The target is the sulfur carrier subunit of bacterial molybdopterin synthase, an enzyme of molybdenum cofactor biosynthesis. The site spans several strands and their neighbouring loops, where aromatic and aliphatic side chains lie among polar and charged ones. The binder is a 121-residue nanobody.

Target sequence: MPSHRVLLFATLRDLAGQESVNVHLPAEATVGQLRRALAEQYPALTPYLDTAIIAVNHAFTTDDTPIHPEDEIAAFPPVSGG

Starting binder: QVQLQESGGGLVQAGGSLRLSCAASGRTDSIANMGWFRQAPGTEREFVAAIRARDGDTYYADSVKGRFTISIDKAKNTVYLQMNSLKPEDTAVYYCAALTALPPRRMEAYWGQGTQVTVSS

Structure prediction before any mutation:
């Protein structure tokens, strides 16, 4: 199963204890599937994943956005309330 | 770094229109993508629309397709969201967002303070 590198920022980075994580997903995957796989493979992130902003190749995404192993993927917590 | 300032929010009746503006300042040459998110009380912030700075390519959440249009005035470093056929469920604080692309492999997100849109029935 291909690996996708996800850069983590702010609270997400702190919870994971590392600047990035590798997520295993099928070759045909979406941002929504990535979000669920992050929760499964890195449970410490789960409280923040539903609200996380996922960017791919320097563009904001929807959960239907396709992803590929070579993409640059980043996850940001939202800045709401802050 | 980038600063974002939203304007244009307000109260409008269902079926009406509003145009939001977001002026960017600072290191605006590093901006790769700009967009709008929204958050209603008791809900999570959700994606609305985005535009790619390089070529002006646009994309939208399914809930706003056909009603909202995002555009950019590069000379003013300003992004607009034209909201037509507004519905009460569009009521939210609307946030402008920017993604920067900085060498070697940096993405950074910047947010405005938000502007309230209220759609009455």
């Amino acid at each position: 199963m291909p690996s996708h590198r996800v850069l983590l920022f702010a609270t997400l980075r702190d919870l994971a204890g590392q600047e990035s994580v590798n997520v295993h997903l099928p070759a045909e995957a979406t941002v929504g599937q990535l979000r669920r796989a992050l929760a499964e493979q890195y449970p410490a992130l789960t409280p923040y994943l539903d609200t996380a902003i996922i960017a791919v190749n320097h563009a904001f995404t929807t959960d239907d956005t396709p992803i590929h192993p070579e993409d640059e993927i980043a996850a940001f917590p939202p800045v709401s309330g802050g | 770094q980038v600063q974002l300032q939203e304007s244009g929010g307000g109260l409008v009746q269902a079926g009406g229109s509003l145009r939001l503006s977001c002026a960017a300042s600072g290191r605006t040459d590093s901006i790769a993508n700009m967009g709008w998110f929204r958050q209603a009380p008791g809900t999570e912030r959700e994606f609305v629309a985005a535009i790619r700075a390089r070529d002006g390519d646009t994309y939208y959440a399914d809930s706003v397709k056909g009603r909202f249009t995002i555009s950019i005035d590069k000379a003013k470093n300003t992004v607009y969201l034209q909201m037509n056929s507004l519905k009460p469920e569009d009521t939210a604080v609307y946030y402008c967002a920017a993604l920067t692309a900085l060498p070697p492999r940096r993405m950074e997100a910047y947010w405005g303070q938000g502007t309230q849109v209220t759609v009455s029935s």

All structures and binding effects described here are computed, and none has been measured. Residues are numbered sequentially along each chain, not by an antibody scheme. Every edit is in the binder, and each mutant is built on the best design so far, called the parent.

The first mutant changes Leu99 to Arg, Ala101 to Thr and Ala109 to Asp, all in CDR3. Predicted binding verdict: greatly worsened. In the parent, Leu99 nestles among the target's Ala55, His58, Ala59, Phe60 and Phe76, while Ala101 meets target His58 and Ala109 meets target Phe76. The mutant cannot be placed reliably. Burying two charges against this largely nonpolar surface is probably costly.

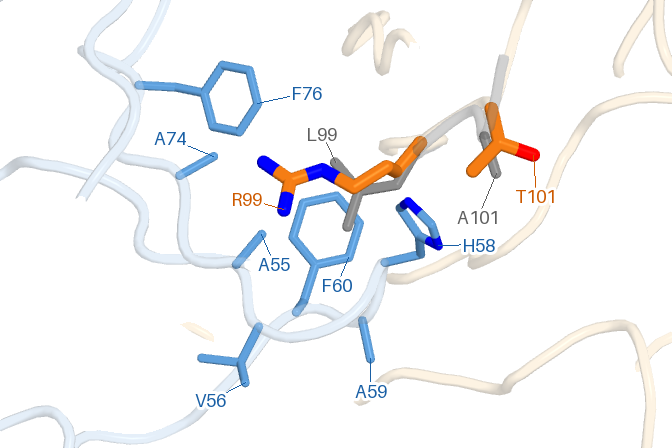
Leu99 to Arg and Ala101 to Thr, overlaid on the parent's pose near target His58, Phe60 and Phe76, with old side chains gray, new ones orange and target residues blue. Here and below, any dashes link polar atoms that lie close in one sampled model; only those that persist from model to model count as bonds in the text.

If Tyr59 to His in CDR2 and Ala97 to Leu in CDR3 are engineered into the binder, the target is expected to find it a far looser partner. The parent's Tyr59 hydrogen-bonds to the backbone of target Phe60, and Ala97 rests against the same residue. No dependable complex emerges. Leucine may crowd that phenylalanine, or the shorter histidine may miss its backbone.

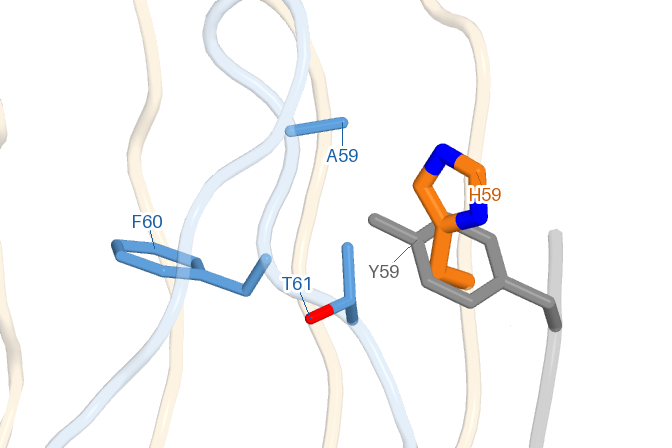
Tyr59 to His, beside target Ala59, Phe60 and Thr61.

By the model's reckoning, the mutant with Gly35 to Trp in CDR1 and Met107 to Ile in CDR3 is a much weaker binder than the parent. Gly35 only grazes target Phe60, while Met107 lies across the target's His58, Glu72 and Ala74. The mutant's placement is uncertain, but there may be no room for an indole where glycine has only a hydrogen.

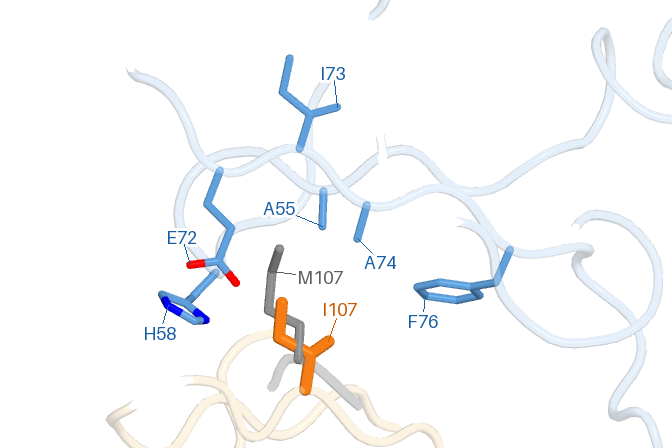
Met107 to Ile, near target His58, Glu72, Ala74 and Phe76.

Put simply, Leu99 to Phe with Ala109 to Val is predicted to make the binder stick far less tightly. Both CDR3 positions touch target Phe76 in the parent, and the mutant has no trustworthy bound structure. The edits stay nonpolar but add bulk, which suggests that shape matters here as well as hydrophobicity.

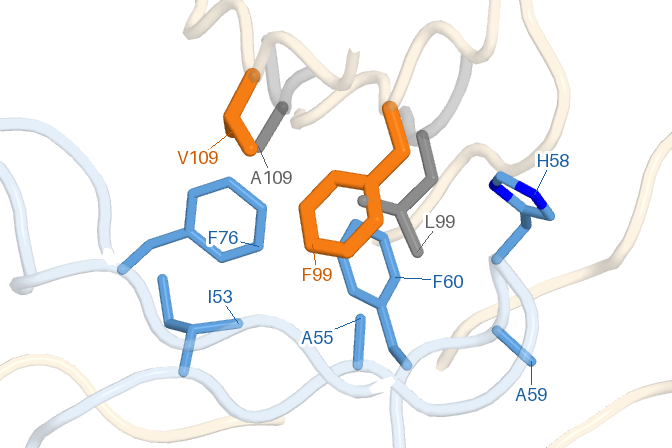
Leu99 to Phe and Ala109 to Val, with target Ile53, His58, Phe60 and Phe76.

Predicted binding verdict for Asp57 to Ser in CDR2 with Glu108 to Gln in CDR3: improved. Binder position 57 has no stable contact either way, and position 108 only brushes target Phe76 before and after, so the contacts do not explain the gain. Shedding two negative charges may suit a site with several acidic residues. This mutant becomes the parent.

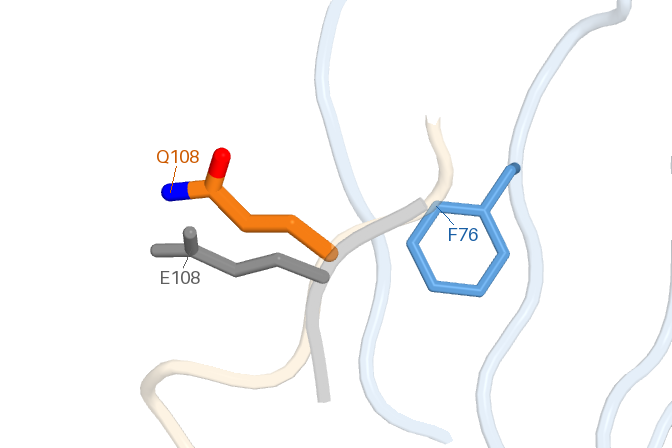
Glu108 to Gln, next to target Phe76.

If Tyr59 to Phe and Ala101 to Lys are introduced, the modelled binder becomes a much looser partner. In the parent, Tyr59 leans on target Phe60 and bonds to its backbone, while Ala101 just reaches target His58. The mutant finds no convincing pose. Phenylalanine lacks tyrosine's hydroxyl and lysine adds a long, charged chain, but their effects cannot be separated.

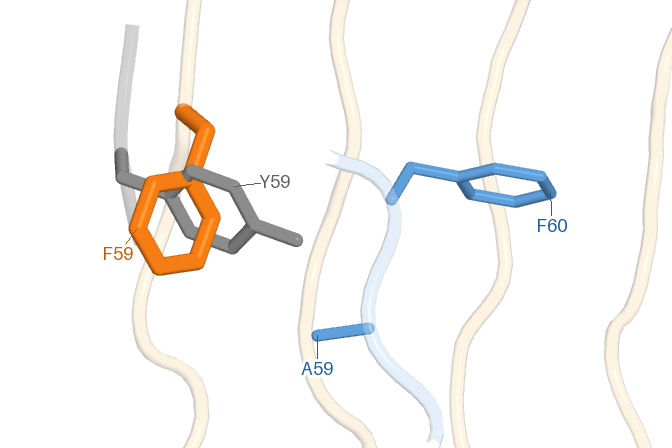
Tyr59 to Phe, beside target Ala59 and Phe60.

By the model's reckoning, Ala101 to Val with Ala109 to Ile gives a far stronger binder than the parent. Val101 sits against target His58, which alanine scarcely reached. Ile109 keeps the contact with target Phe76 and extends to the target's Ile53 and Phe60. The larger aliphatic side chains plausibly fill space that the alanines left empty.

Elsewhere, binder Asn33 gains contact with target Phe60 and binder Met107 with target Phe9, while binder Leu99 lets go of the target's Ala55 and Ala59. Both edits are carried forward.

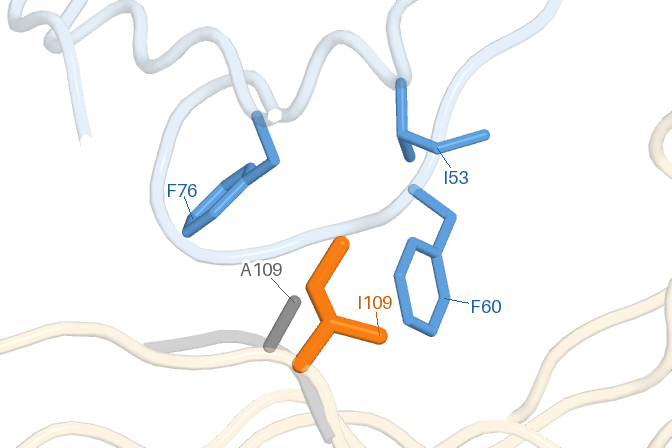
Ala109 to Ile, among target Ile53, Phe60 and Phe76.

In plain terms, Met107 to Ile with Ile109 to Val is expected to make the binder stick less tightly. Ile107 retains the target's Phe9 and Phe76 but gives up its Glu72 and Ala74. Val109, one carbon smaller than isoleucine, no longer reaches target Ile53, and binder Leu99 loses target Phe76. Thinner coverage of the strands probably accounts for the decline.

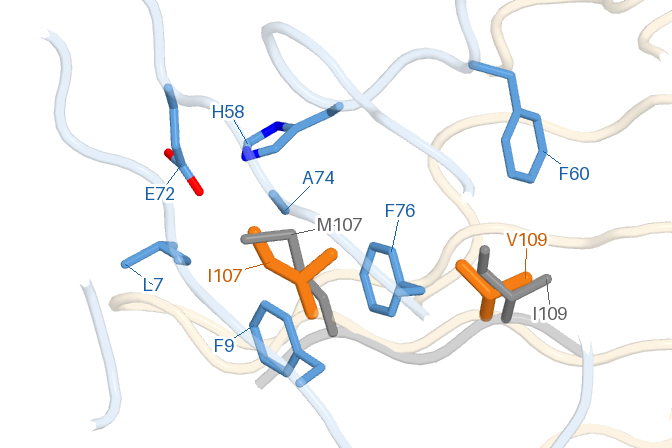
Met107 to Ile and Ile109 to Val, with target Phe9, Phe60, Glu72, Ala74 and Phe76.

For Ala32 to Ser and Asn33 to Met in CDR1, together with Val101 to His, the computed binding verdict is sharply worsened. The parent's Asn33 touches target Ala59 and Phe60 and hydrogen-bonds to the latter's backbone. Val101 presses on target His58, which Ala32 only skims. With no reliable structure for the mutant, a lost bond or crowding around that histidine remains conjecture.

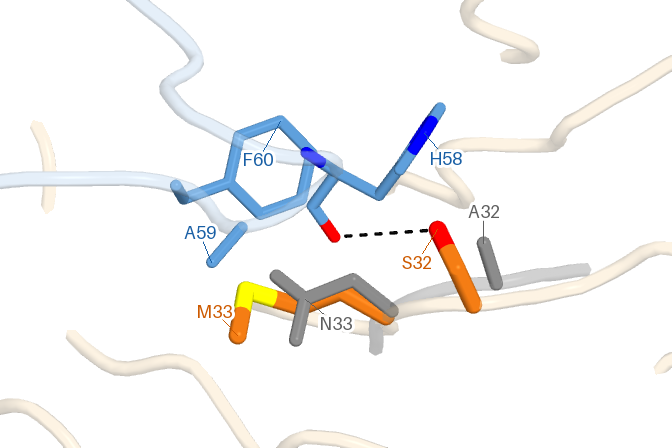
Asn33 to Met and Ala32 to Ser, near target His58, Ala59 and Phe60.

If Arg52 to Tyr in CDR2 and Arg105 to Ile in CDR3 are built in, the target is predicted to find the binder a looser partner. Tyr52 settles against target Ala59, which arginine hardly met. Ile105 removes a positive charge from beside target Arg5 and makes glancing contact with the target's Leu7, Phe9 and Glu72. Both changes look helpful, so the contacts leave the loss unexplained.

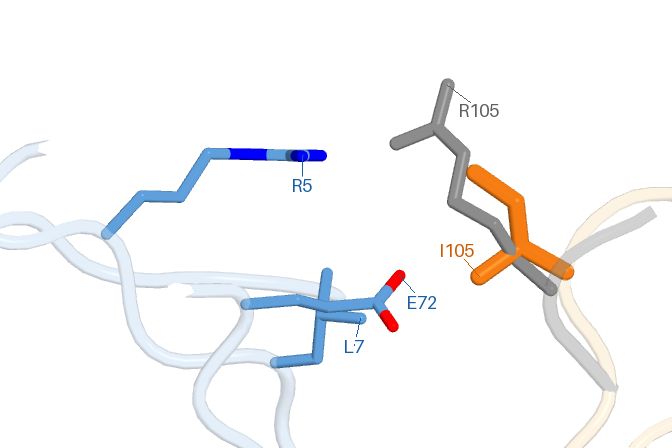
Arg105 to Ile, near target Arg5, Leu7 and Glu72.

As the model sees it, the CDR3 mutant with Ala98 to Arg and Leu99 to Met is a far weaker binder than the parent. Position 98 still only grazes target Phe60, and Met99 keeps leucine's partners, target His58, Phe60 and Phe76. The differences lie further off. Binder Asn33 shifts its hydrogen bond from the backbone of target Phe60 to that of target His58, and the binder's Asn33 and Phe47 lose their packing against that phenylalanine as its Ala50 gains some. The edits may unsettle the surrounding fit.

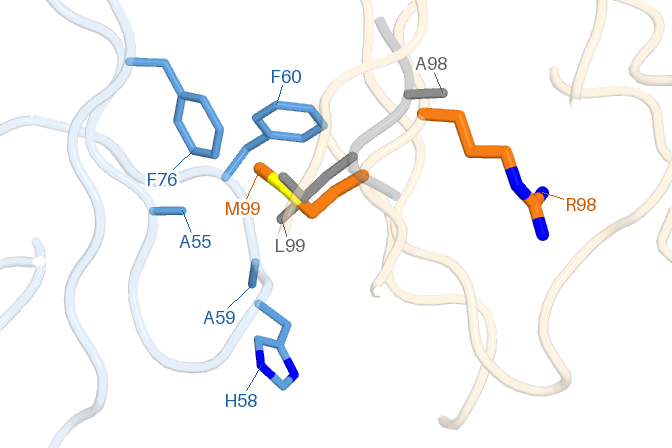
Leu99 to Met and Ala98 to Arg, with target His58, Phe60 and Phe76.

Put simply, Asn33 to Thr with Tyr59 to Leu leaves the binder predicted to stick about as before. Both hydrogen bonds to the backbone of target Phe60 disappear. Thr33 still touches target Ala59 and Phe60, Leu59 moves to target Thr61 and Thr62, and binder Ala50 picks up target Phe60. The bonds thus seem replaceable, perhaps by packing. The parent is retained.

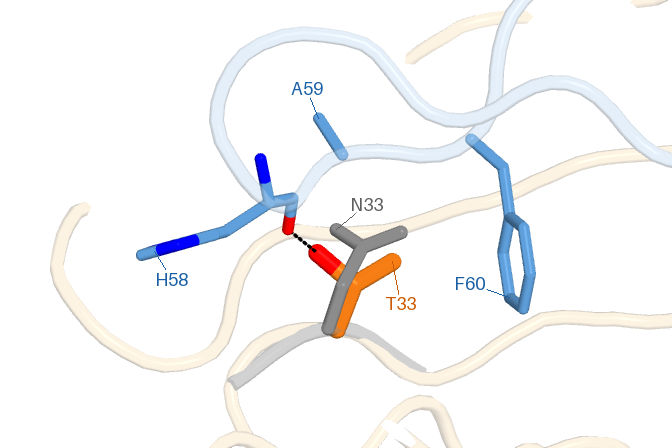
Asn33 to Thr, beside target His58, Ala59 and Phe60.

Modelled binding verdict for Val101 to Asn with Ile109 to Thr: much worsened. The parent's Val101 covers target His58, and Ile109 spans the target's Ile53, Phe60 and Phe76. The mutant cannot be positioned with confidence. Polar groups must shed water to enter an interface, and these probably find little to repay that cost.

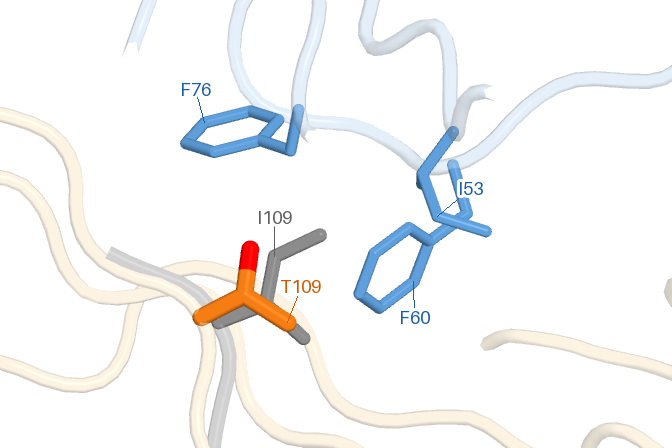
Ile109 to Thr, among target Ile53, Phe60 and Phe76.

If the binder takes Tyr59 to Thr and Leu99 to Val, it is expected to be a looser partner. Thr59 loses both the bond and the packing with target Phe60 and only skims target Thr62. Val99 holds target His58 and Phe60 but falls short of target Phe76. Binder Ala50 replaces Asn33 against target Phe60, and binder Arg52 bonds to the backbone of target Asn57, apparently too little to make up for two shortened side chains.

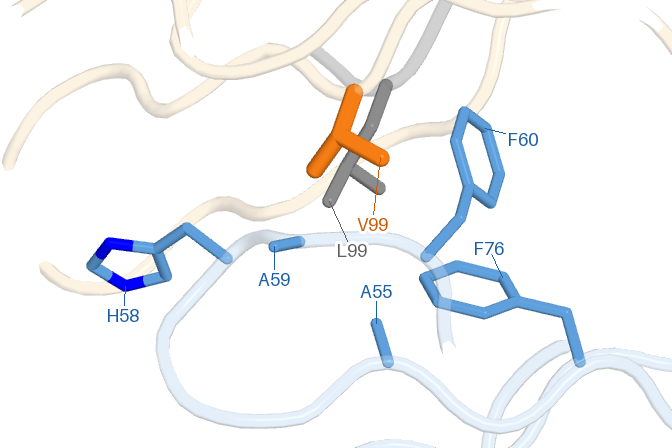
Leu99 to Val, with target His58, Phe60 and Phe76.

By the model's reckoning, the mutant combining Asn33 to Ala, Pro103 to Gly and Met107 to Leu is a stronger binder than the parent. Ala33 keeps only its packing with target Phe60, and Leu107 keeps the target's Phe9 and Phe76 while leaving its Glu72 and Ala74. CDR3 position 103 has no lasting contact in either form.

Neither binder position 33 nor Tyr59 now bonds to the backbone of target Phe60. Instead, binder Arg52 bonds to the backbone of target Asn57, binder Ala32 meets target His58, and binder Ala50 meets target Phe60. A smaller side chain and a more flexible loop may let the binder reseat, though no single edit can be credited. All three pass into the parent.

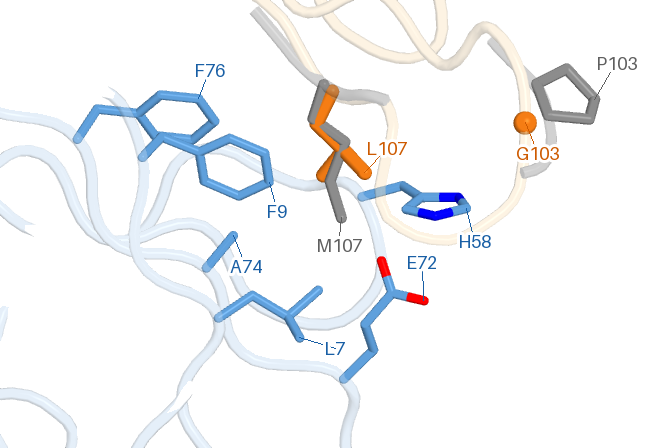
Met107 to Leu and Pro103 to Gly, with target Phe9, Glu72, Ala74 and Phe76.

In short, Leu107 to Glu with Gln108 to Ala is predicted to make the binder stick less tightly. Glu107 still lies against target Phe9 and Phe76, but it brings a negative charge close to target Glu72, a likely source of repulsion. Position 108 stays at the fringe of target Phe76. Binder Arg105 gains contact with target Glu19, and binder Tyr59 loses target Thr61.

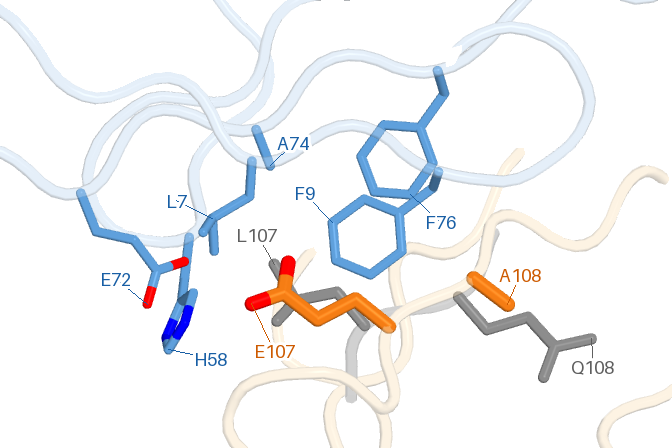
Leu107 to Glu and Gln108 to Ala, near target Phe9, Glu72 and Phe76.

Computed binding verdict for Ala97 to Tyr with Leu99 to Val: greatly worsened. Both parent residues touch target Phe60, and Leu99 also reaches target His58 and Phe76. No credible pose results. Val99 gave a pose when paired with Thr59, so suspicion falls on the bulky tyrosine, although the parent differs between the two mutants.

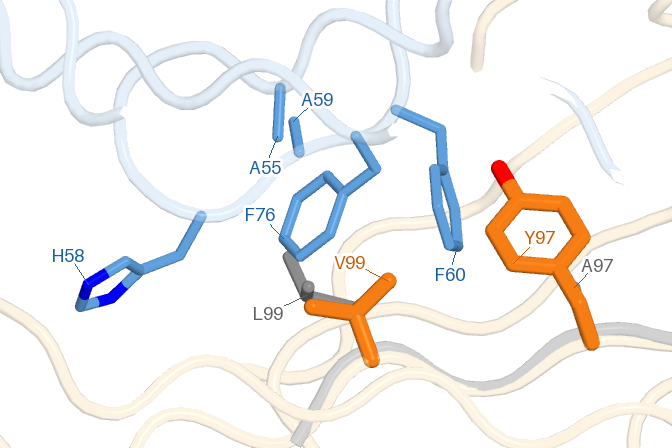
Leu99 to Val and Ala97 to Tyr, overlaid on the parent's pose near target His58, Phe60 and Phe76.

The best design overall carries Asn33 to Ala, Asp57 to Ser, Ala101 to Val, Pro103 to Gly, Met107 to Leu, Glu108 to Gln and Ala109 to Ile. It is predicted to bind far better than the starting binder, and its interface is modelled with confidence.

Final binder: QVQLQESGGGLVQAGGSLRLSCAASGRTDSIAAMGWFRQAPGTEREFVAAIRARDGSTYYADSVKGRFTISIDKAKNTVYLQMNSLKPEDTAVYYCAALTVLGPRRLQIYWGQGTQVTVSS

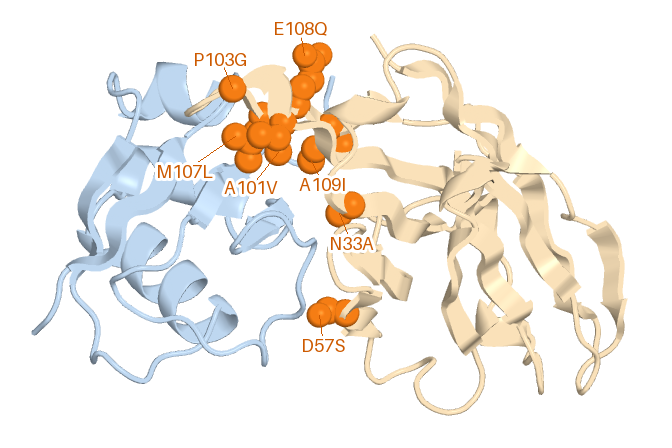
The whole final complex, with the target pale blue, the binder pale orange and side chains that differ from the start as orange spheres.

Against this target, the predictions favor a closely fitted aliphatic CDR3. Binder Leu99 spans the target's His58, Phe60 and Phe76, and every mutant replacing it fares worse, though always alongside other edits. The largest gain comes jointly from binder Val101, on target His58, and binder Ile109, on target Ile53, Phe60 and Phe76. Leucine or methionine at binder position 107 covers target Phe9 and Phe76.

Around this core, the predictions favor small residues facing target Phe60, as in the binder's Ala33, Ala50 and Ala97. The unedited framework aromatics Phe37 and Trp111 cover target Ile53, and binder Arg52 bonds to the backbone of target Asn57. Hydrogen bonds to the backbone of target Phe60 appear dispensable, and neutral residues at binder positions 57 and 108 are preferred, as a pair, to acidic ones.

With the caution that every mutant combines edits, the predictions argue against bulk at binder positions 35 and 97, polar or charged side chains at 99, 101 and 109, shortening Leu99 or Ile109, and an acid at 107 next to the target's Glu72.